Target: ester cyclase, from Bacteria, possibly one domain of the full protein. MSTTRELHRAVYEAVPDRDFERLREIYHPDCSYTGGDGVEHRGVAAVLAVVETFTTAFPDLAIEIRHQHLPSQSVSIVEYVFAGTHRGDLEGIPPTGRRMEVVACSVVEVREGRIGWERDYYDTLALMEQLGVAGNRLDGNP

Starting antibody, heavy chain (HC) and light chain (LC): VH: QVQLQESGAELVRPGASVKLSCKASGYTFTDYKMNWVKQRPGQGLEWIGNIYARSGITNYNQKFKDKATLTVDKSSNTAYIQLSSPTSEDSAVYYCTRFDGNNDYWGQGTTLTVSA VL: DIQLTQSPALMSASPGEKVTMTCSASSSIFFVYWYQQKPRSSPKPWIYLTSQLASGVPARFSGSGSGTSYSLTISSMEAEDAATYYCQQRSILLVTFGGGTKLELK

In silico complex, binder last:
């Protein structure tokens, strides 16, 4: 049985490898996930769809854990950086060819040896600015 | 040239399961997700869900999660939607579509009629 | 869930008139996409990323907005612009369409 520390870190090993079977083992089937849209989504399928989206948009996606905090035996907080080159579709944003590097923070609670819920925080505006589609150039002109 | 060719119109009785198809050509099928959209006569567009062609991972609108099942056959570049226990509320045009910003591609639509 | 409300549901305009229709989101979003649909036809991409015209769309069309309030404007109505227009938002896990604005030639 993996510890909370080990289980949360295993996510960031599995994501760049597109190891969907491993992710299904890490997350509770009925987990909840809240990401960039601020909306709670139920089920591990939501997590898998997010992973597929980012690894498709950024085939060279790399993740570096910067810090991990363990406020309790069941809660983990990971500060990480995800980076890659935009070479695939990202929710209707065509590949820009630009590199992005975005800091993020994930909070999870483990129950029954699996992640029961996750809140994933990253600055969507910073991402869009790095891809050249938003921010200081709000017209979205490529 | 990207094309999405949907199956022909269907007339089914209530409760008879039905499976509609969307054959993709002109691009690498496994590089994109396929979306399905419902439009009832004289009404607006409703997103049903999508499927990642490479992995088979699905994502559904909550309204349709117990009605629709999305699958793909990578060997034939074909996406499918199966509707369980159809009722008159399922009578609609069903579109497959590949969202890609300024290059969105839509099938011609398949009319499903569920009648007594 | 994120809901999109289009207003008005139905409108008409004479040739040469300025047309503006709106799309309101129930929570803040980053981009809106617009589609034009004529009878017996699939929806056509019209405006992407809020303000970018799709290929072949006449320059009289424009899109704008941010947060929860977005609009599509036709600077000078032409007969061929009569159609139904739908707005759409995309998040990673959810796609939502507005209910549509039917634009008729007066």
């Amino acid at each position: 049985m993996s510890t909370t520390r080990e289980l949360h870190r295993a996510v960031y090993e599995a994501v760049p490898d597109r190891d969907f079977e491993r992710l299904r083992e890490i997350y509770h089937p009925d987990c909840s996930y809240t990401g960039g849209d601020g909306v709670e989504h139920r089920g591990v399928a939501a997590v898998l769809a997010v992973v597929e989206t980012f690894t498709t948009a950024f085939p060279d996606l790399a993740i570096e854990i910067r810090h991990q905090h363990l406020p309790s035996q069941s809660v983990s907080i990971v500060e990480y950086v995800f980076a890659g080159t935009h070479r695939g579709d990202l929710e209707g944003i065509p590949p820009t060819g630009r590199r992005m590097e975005v800091v993020a923070c994930s909070v999870v609670e483990v129950r029954e040896g699996r992640i029961g819920w996750e809140r994933d925080y990253y600055d969507t505006l910073a991402l869009m600015e790095q891809l050249g589609v938003a921010g200081n150039r709000l017209d979205g002109n490529p | 040239q990207v094309q999405l060719q949907e199956s022909g119109a269907e007339l089914v009785r209530p409760g008879a399961s039905v499976k509609l198809s969307c054959k993709a050509s002109g691009y690498t099928f496994t590089d994109y997700k396929m979306n399905w959209v419902k439009q009832r006569p004289g009404q607006g567009l409703e997103w049903i869900g999508n499927i990642y062609a490479r992995s088979g991972i699905t994502n559904y609108n909550q309204k349709f999660k117990d009605k629709a099942t999305l699958t793909v056959d990578k060997s034939s570049n074909t996406a499918y939607i199966q509707l369980s226990s159809p009722t008159s509320e399922d009578s609609a045009v069903y579109y497959c579509t590949r969202f890609d910003g300024n290059n969105d591609y839509w099938g011609q639509g398949t009319t499903l009629t569920v009648s007594a | 869930d994120i809901q999109l409300t289009q207003s008005p549901a139905l409108m008409s305009a004479s040739p040469g008139e300025k047309v503006t229709m709106t799309c309101s989101a129930s929570s803040s979003i980053f981009f809106v996409y617009w589609y034009q649909q004529k009878p017996r036809s699939s929806p056509k991409p019209w405006i992407y990323l809020t303000s970018q015209l799709a290929s072949g769309v006449p320059a009289r069309f424009s899109g704008s907005g941010s947060g929860t309030s977005y609009s599509l404007t036709i600077s000078s109505m032409e007969a061929e612009d009569a159609a139904t227009y739908y707005c759409q938002q995309r998040s990673i896990l959810l796609v939502t369409f507005g209910g549509g604005t039917k634009l008729e030639l007066k």

Every structure and binding outcome below is a computed prediction, not a laboratory measurement. Binder residues carry the label HC or LC and are numbered sequentially along each chain shown.

## Candidate 1: HC position 99

Q: HC Phe99 sits in CDR-H3, the heavy chain's third binding loop. How does the replacement phenylalanine 99 to arginine fare against the starting design, which is the current lead?

A: It is predicted to bind far worse, so the lead keeps Phe99. The phenylalanine makes only slight contact with target Asp89. With arginine, the model finds no placement of the binder it can trust, so there are no new contacts to read. A positive charge near an acidic residue might look attractive, but losing the aromatic ring probably costs more.

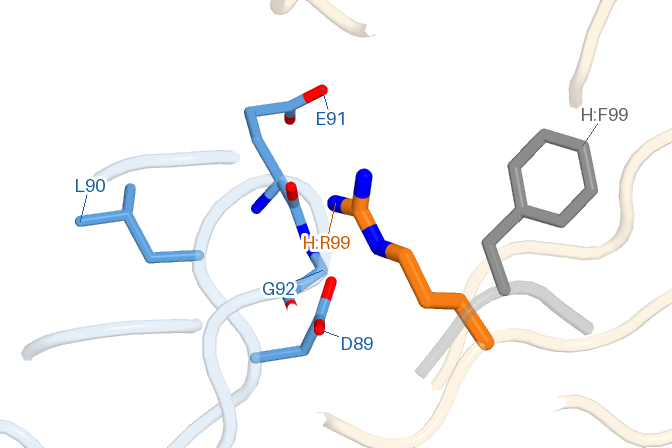
HC phenylalanine 99 to arginine, laid onto the earlier design's pose, with the old side chain gray, the new one orange and target Asp89, Leu90, Glu91 and Gly92 blue. Throughout, dashed lines are the polar contacts of just the one model drawn; the description keeps to bonds found in a majority of the models.

## Candidate 2: LC position 91

Q: LC Ser91 lies in CDR-L3. What does the replacement serine 91 to threonine do?

A: This candidate comes out ahead in the prediction and becomes the current lead, carrying LC Thr91 forward. Serine hydrogen-bonds to target Asp37 and rests against it, and threonine does exactly the same. The listed contacts therefore don't explain the gain. Threonine's extra methyl group may fill a little more space, but that is only an inference.

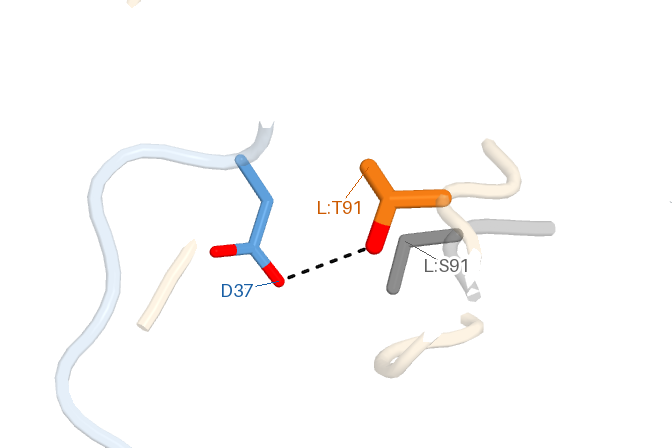
LC serine 91 to threonine, beside target Asp37.

## Candidate 3: LC position 90

Q: Next door in CDR-L3 is LC Arg90. What happens with arginine 90 to histidine?

A: The prediction puts it behind, and the lead keeps Arg90. On paper the local contacts improve: arginine only grazes target Glu91, while histidine packs against it and hydrogen-bonds to its backbone. Elsewhere, HC Tyr52 loses its packing on target Thr56. One plausible reason is charge, since arginine is reliably positive beside an acidic glutamate and histidine is often neutral.

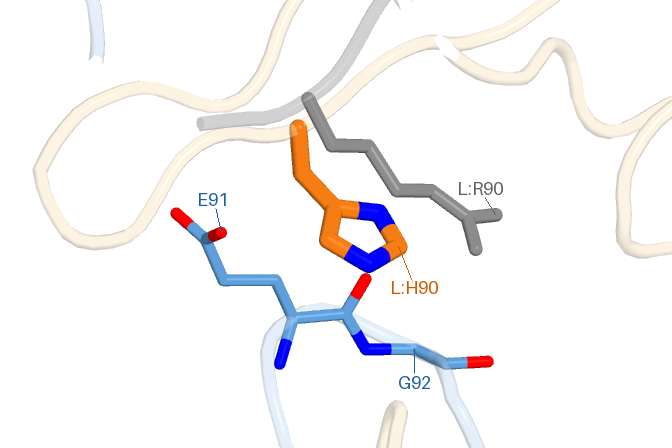
LC arginine 90 to histidine, with target Glu91 and Gly92.

## Candidate 4: HC position 52 and LC position 92

Q: Two replacements arrive together: HC tyrosine 52 to lysine in CDR-H2, and LC isoleucine 92 to phenylalanine in CDR-L3. Does the pair improve on the current lead?

A: No, it is predicted to bind worse, and neither replacement is kept. In the lead, HC Tyr52 packs on target Glu52 and Thr56 and hydrogen-bonds to Thr56, while LC Ile92 packs on target Val50, Thr53, Phe54 and Glu91. In the candidate the whole binder sits differently: HC Lys52 lies against target Asp17 and LC Phe92 against target Asp60. With the pose changed and two replacements made, the loss can't be assigned to either one.

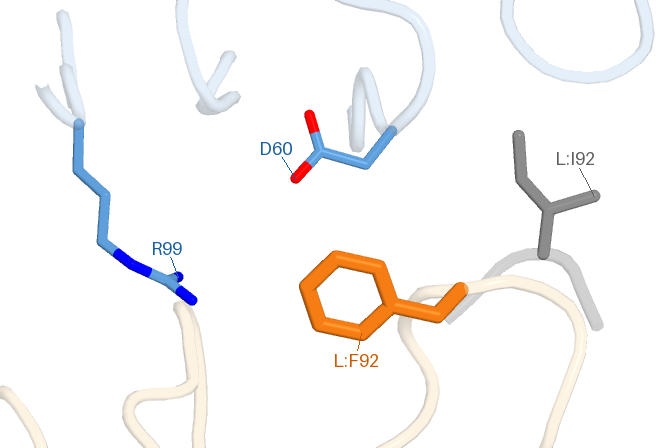
LC isoleucine 92 to phenylalanine, with the old binder laid onto the new pose and target Asp60 and Arg99 shown.

## Candidate 5: HC position 99 again

Q: Methionine, unlike arginine, is uncharged and fairly greasy. How does HC phenylalanine 99 to methionine do?

A: It too falls behind in the prediction, so Phe99 stays. In the current lead, the phenylalanine lightly touches target Asp89, Glu91 and Gly92, and methionine keeps only a light touch on Asp89. Since a greasy but non-aromatic side chain also loses ground, the aromatic ring itself seems to matter here.

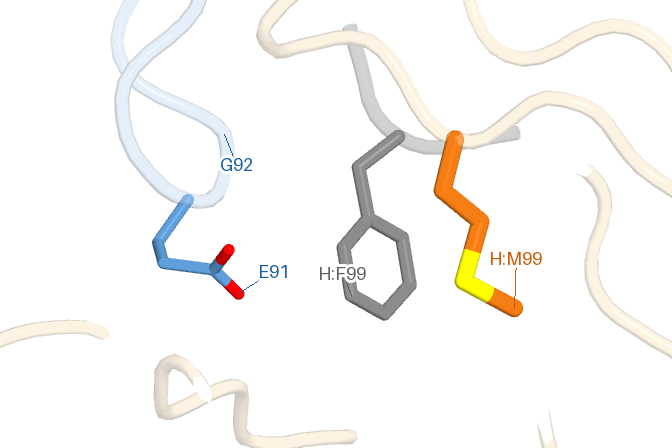
HC phenylalanine 99 to methionine, near target Glu91 and Gly92.

## Candidate 6: HC position 31 and LC position 31

Q: Both chains have a position 31, each in its first binding loop. What do HC aspartate 31 to glycine and LC phenylalanine 31 to tyrosine do together?

A: The pair is predicted to bind far worse, and the current lead is unchanged. HC Asp31 only brushes target Thr56, whereas LC Phe31 packs on target Met128, Val133 and Ala134. The candidate gives no trustworthy pose, so its contacts can't be compared, and this result alone can't say which replacement does the harm.

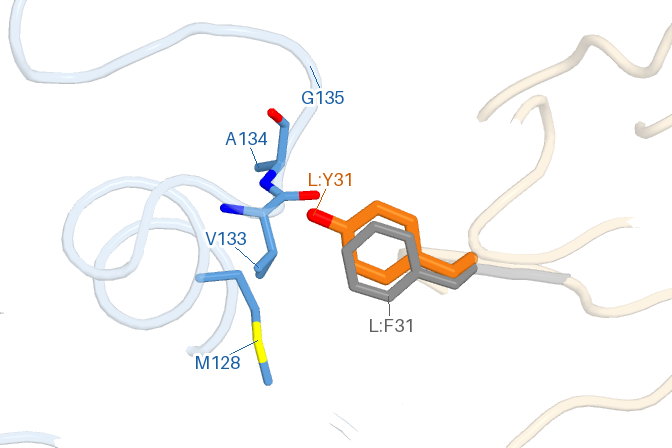
LC phenylalanine 31 to tyrosine, laid onto the earlier design's pose, with target Met128, Val133, Ala134 and Gly135.

## Candidate 7: HC position 52 alone

Q: HC tyrosine 52 to phenylalanine removes one hydroxyl group and keeps the ring. Is that hydroxyl worth having?

A: Apparently not: the candidate is predicted to bind better and becomes the current lead, now with LC Thr91 and HC Phe52. The tyrosine's hydrogen bond to target Thr56 disappears, along with its packing there. The phenylalanine still packs on target Glu52 and adds Ala49 and Thr53. A less polar ring may simply be more comfortable in this packed spot.

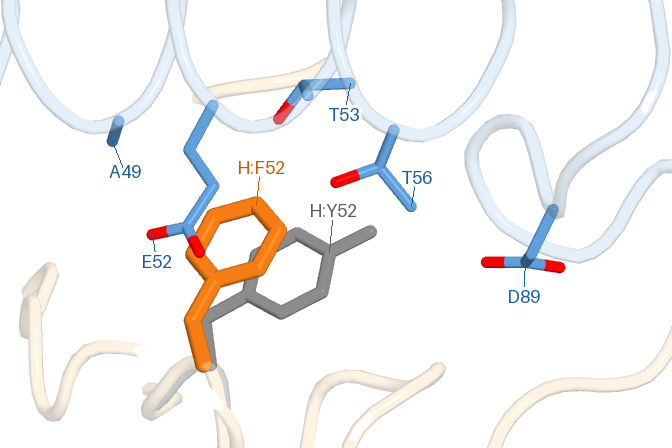
HC tyrosine 52 to phenylalanine, with target Ala49, Glu52, Thr53, Thr56 and Asp89.

## Candidate 8: HC position 100 and LC position 30

Q: HC aspartate 100 to tyrosine, in CDR-H3, is paired with LC phenylalanine 30 to leucine, in CDR-L1. Where does the pair land?

A: Ahead, in the prediction. Both replacements join the current lead. HC Asp100 barely reaches target Gly92 and Pro94, while HC Tyr100 packs on Pro94. LC Leu30 keeps the phenylalanine's packing on target Thr124 and Leu125. Trading a charge for an aromatic ring beside a proline is a plausible source of the gain, but the two replacements are never separated.

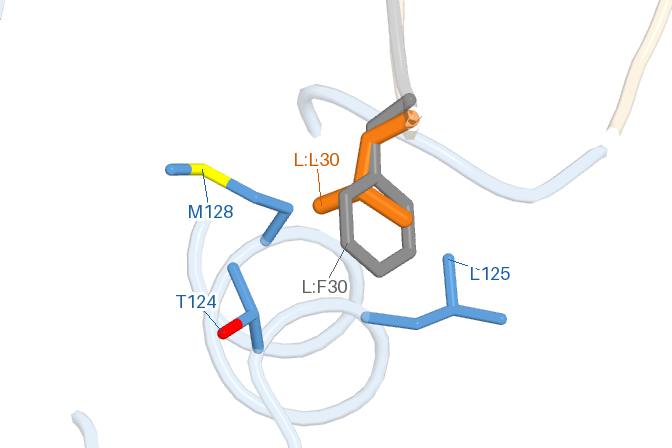
LC phenylalanine 30 to leucine, with target Thr124, Leu125 and Met128.

## Candidate 9: LC position 31 alone

Q: LC phenylalanine 31 to tyrosine returns, this time without a partner. What does it do to the current lead?

A: Almost nothing: predicted binding is about the same, and the lead keeps Phe31. Tyrosine holds the packing on target Met128, Val133 and Ala134 and adds hydrogen bonds to the backbone of Val133 and Ala134. Meanwhile HC Phe52 loses its packing on target Ala49, which may offset the gain. The result also suggests that the earlier collapse at the two positions 31 came from HC Gly31 or from the combination, though the lead has changed since then.

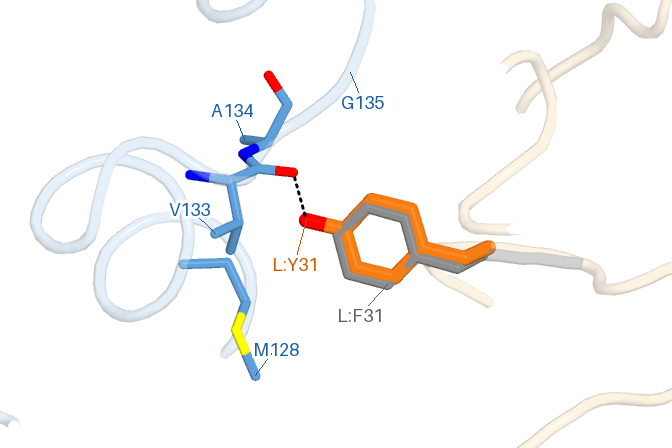
LC phenylalanine 31 to tyrosine, with target Met128, Val133, Ala134 and Gly135.

## Candidate 10: LC position 48

Q: LC Tyr48 belongs to the framework, outside the binding loops. Does tyrosine 48 to glycine, a drastic cut in size, matter?

A: The prediction shows no real difference, and Tyr48 stays. Neither the tyrosine nor the glycine holds a lasting contact with the target, which fits the flat result.

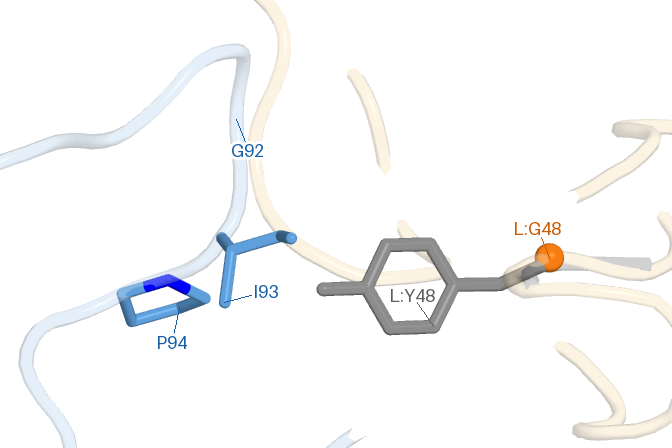
LC tyrosine 48 to glycine, with target Gly92, Ile93 and Pro94.

## Candidate 11: HC position 58 and LC position 92

Q: HC threonine 58 to leucine, in CDR-H2, comes with LC isoleucine 92 to lysine, in CDR-L3. Can the interface take both?

A: It is predicted to bind far worse, and the current lead stands. HC Thr58 only grazes target Ala45, but LC Ile92 packs on target Val50, Thr53, Phe54 and Glu91. No reliable pose emerges for the pair. Placing lysine's charge among greasy neighbors is a likely problem, although HC Leu58 can't be cleared of blame.

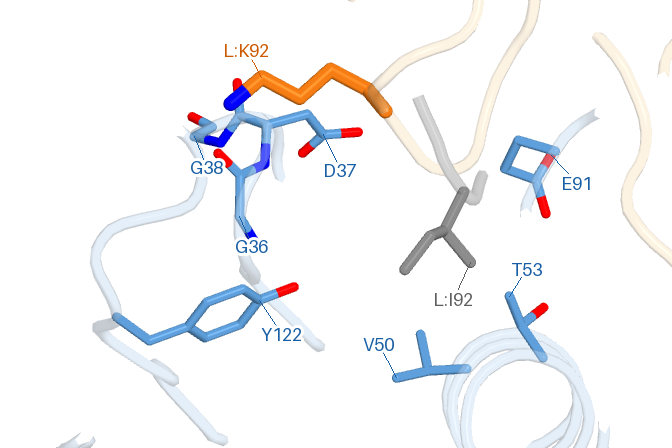
LC isoleucine 92 to lysine, laid onto the earlier design's pose, with target Gly36, Asp37, Gly38, Val50, Thr53, Glu91 and Tyr122.

## Candidate 12: LC positions 90 and 91

Q: Two neighbors in CDR-L3 change at once: LC arginine 90 to histidine and LC threonine 91 to glycine. What follows?

A: A large predicted loss, so both originals remain. LC Arg90 hydrogen-bonds to the backbone of target Glu91, and His90 only packs on Glu91 and Gly92. LC Thr91 gives up its hydrogen bond to target Asp37, as glycine has no side chain to offer one. HC Lys33 also loses its salt bridge with target Glu91 and its hydrogen bond to Thr53. New packing by HC Tyr100 and LC Leu30 doesn't make up for this, and the two replacements' shares remain unknown.

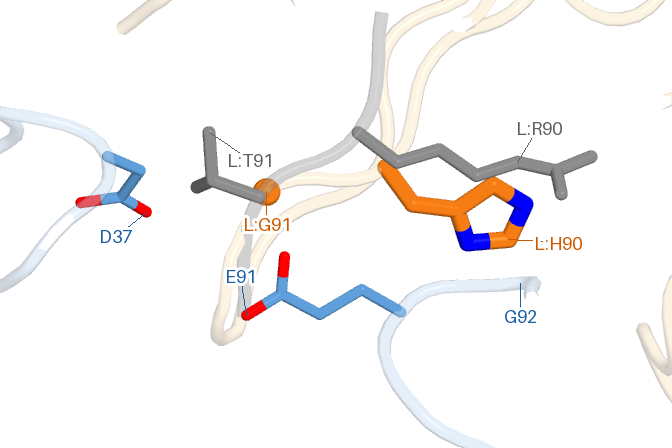
LC arginine 90 to histidine and threonine 91 to glycine, with target Asp37, Glu91 and Gly92.

## Candidate 13: HC position 58 alone

Q: What does HC threonine 58 to isoleucine do by itself?

A: It leaves predicted binding about level, and Thr58 is retained. Both side chains make only glancing contact with target Ala45, so a greasier one has little to grip.

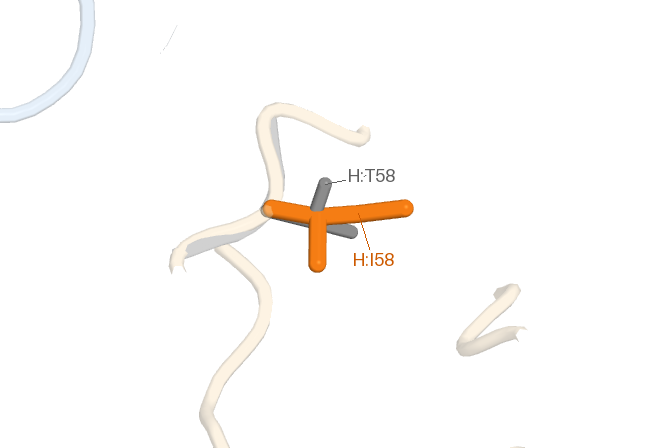
HC threonine 58 to isoleucine, with no target residue close enough to be drawn.

## Candidate 14: HC position 99 and LC position 30

Q: Glutamine goes in twice: HC phenylalanine 99 to glutamine and LC leucine 30 to glutamine. How does the polar pair compare?

A: It is predicted to bind far worse, and the current lead holds. HC Gln99 keeps only a faint touch on target Asp89, losing those on Glu91 and Gly92. LC Gln30 still packs on target Thr124 and Leu125, and on Met128 too. The loss of the ring at HC 99 fits the earlier results there, but LC Gln30 may contribute as well.

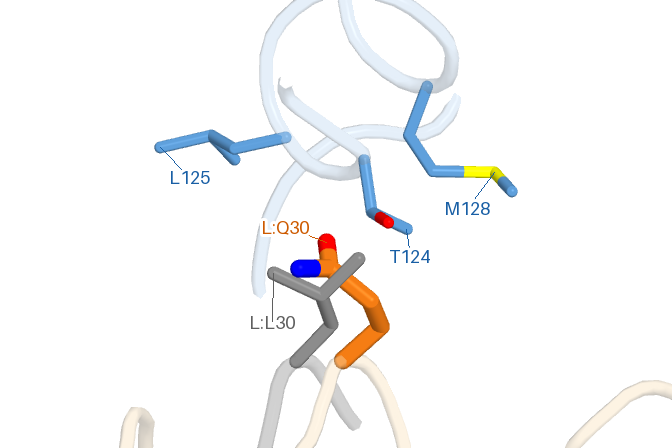
LC leucine 30 to glutamine, with target Thr124, Leu125 and Met128.

## The best design and its lessons

The best design is the one that gained HC Tyr100 and LC Leu30, on top of LC Thr91 and HC Phe52. It is predicted to bind far better than the start. Final sequences: VH: QVQLQESGAELVRPGASVKLSCKASGYTFTDYKMNWVKQRPGQGLEWIGNIFARSGITNYNQKFKDKATLTVDKSSNTAYIQLSSPTSEDSAVYYCTRFYGNNDYWGQGTTLTVSA VL: DIQLTQSPALMSASPGEKVTMTCSASSSILFVYWYQQKPRSSPKPWIYLTSQLASGVPARFSGSGSGTSYSLTISSMEAEDAATYYCQQRTILLVTFGGGTKLELK

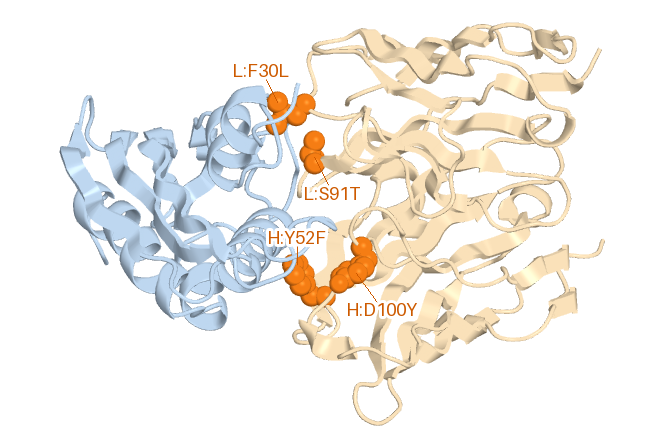
The whole final complex, with the target pale blue, the binder pale orange and the side chains that differ from the start as orange spheres.

The predictions favor a binder that meets this target with greasy and aromatic side chains, plus a few well-placed polar ones. HC 99 wants an aromatic ring: arginine and methionine each lose alone, and glutamine loses in a pair. HC 52 suits phenylalanine, packed on target Ala49, Glu52 and Thr53. At HC 100, tyrosine against target Pro94 looks better than aspartate, though that evidence is shared with LC Leu30.

On the light chain, position 91 favors threonine, bonded to target Asp37. Position 90 favors arginine over histidine near target Glu91. Position 92 seems to need isoleucine among target Val50, Thr53 and Phe54, though both alternatives were tried only in pairs. Position 31 accepts phenylalanine or tyrosine. HC Lys33, paired with target Glu91, also looks valuable but was never replaced.

What to avoid, then, is giving up the ring at HC 99 and, more tentatively, putting a charge at LC 92. HC 58 and LC 48 offer little to gain: single replacements there leave the prediction about where it was.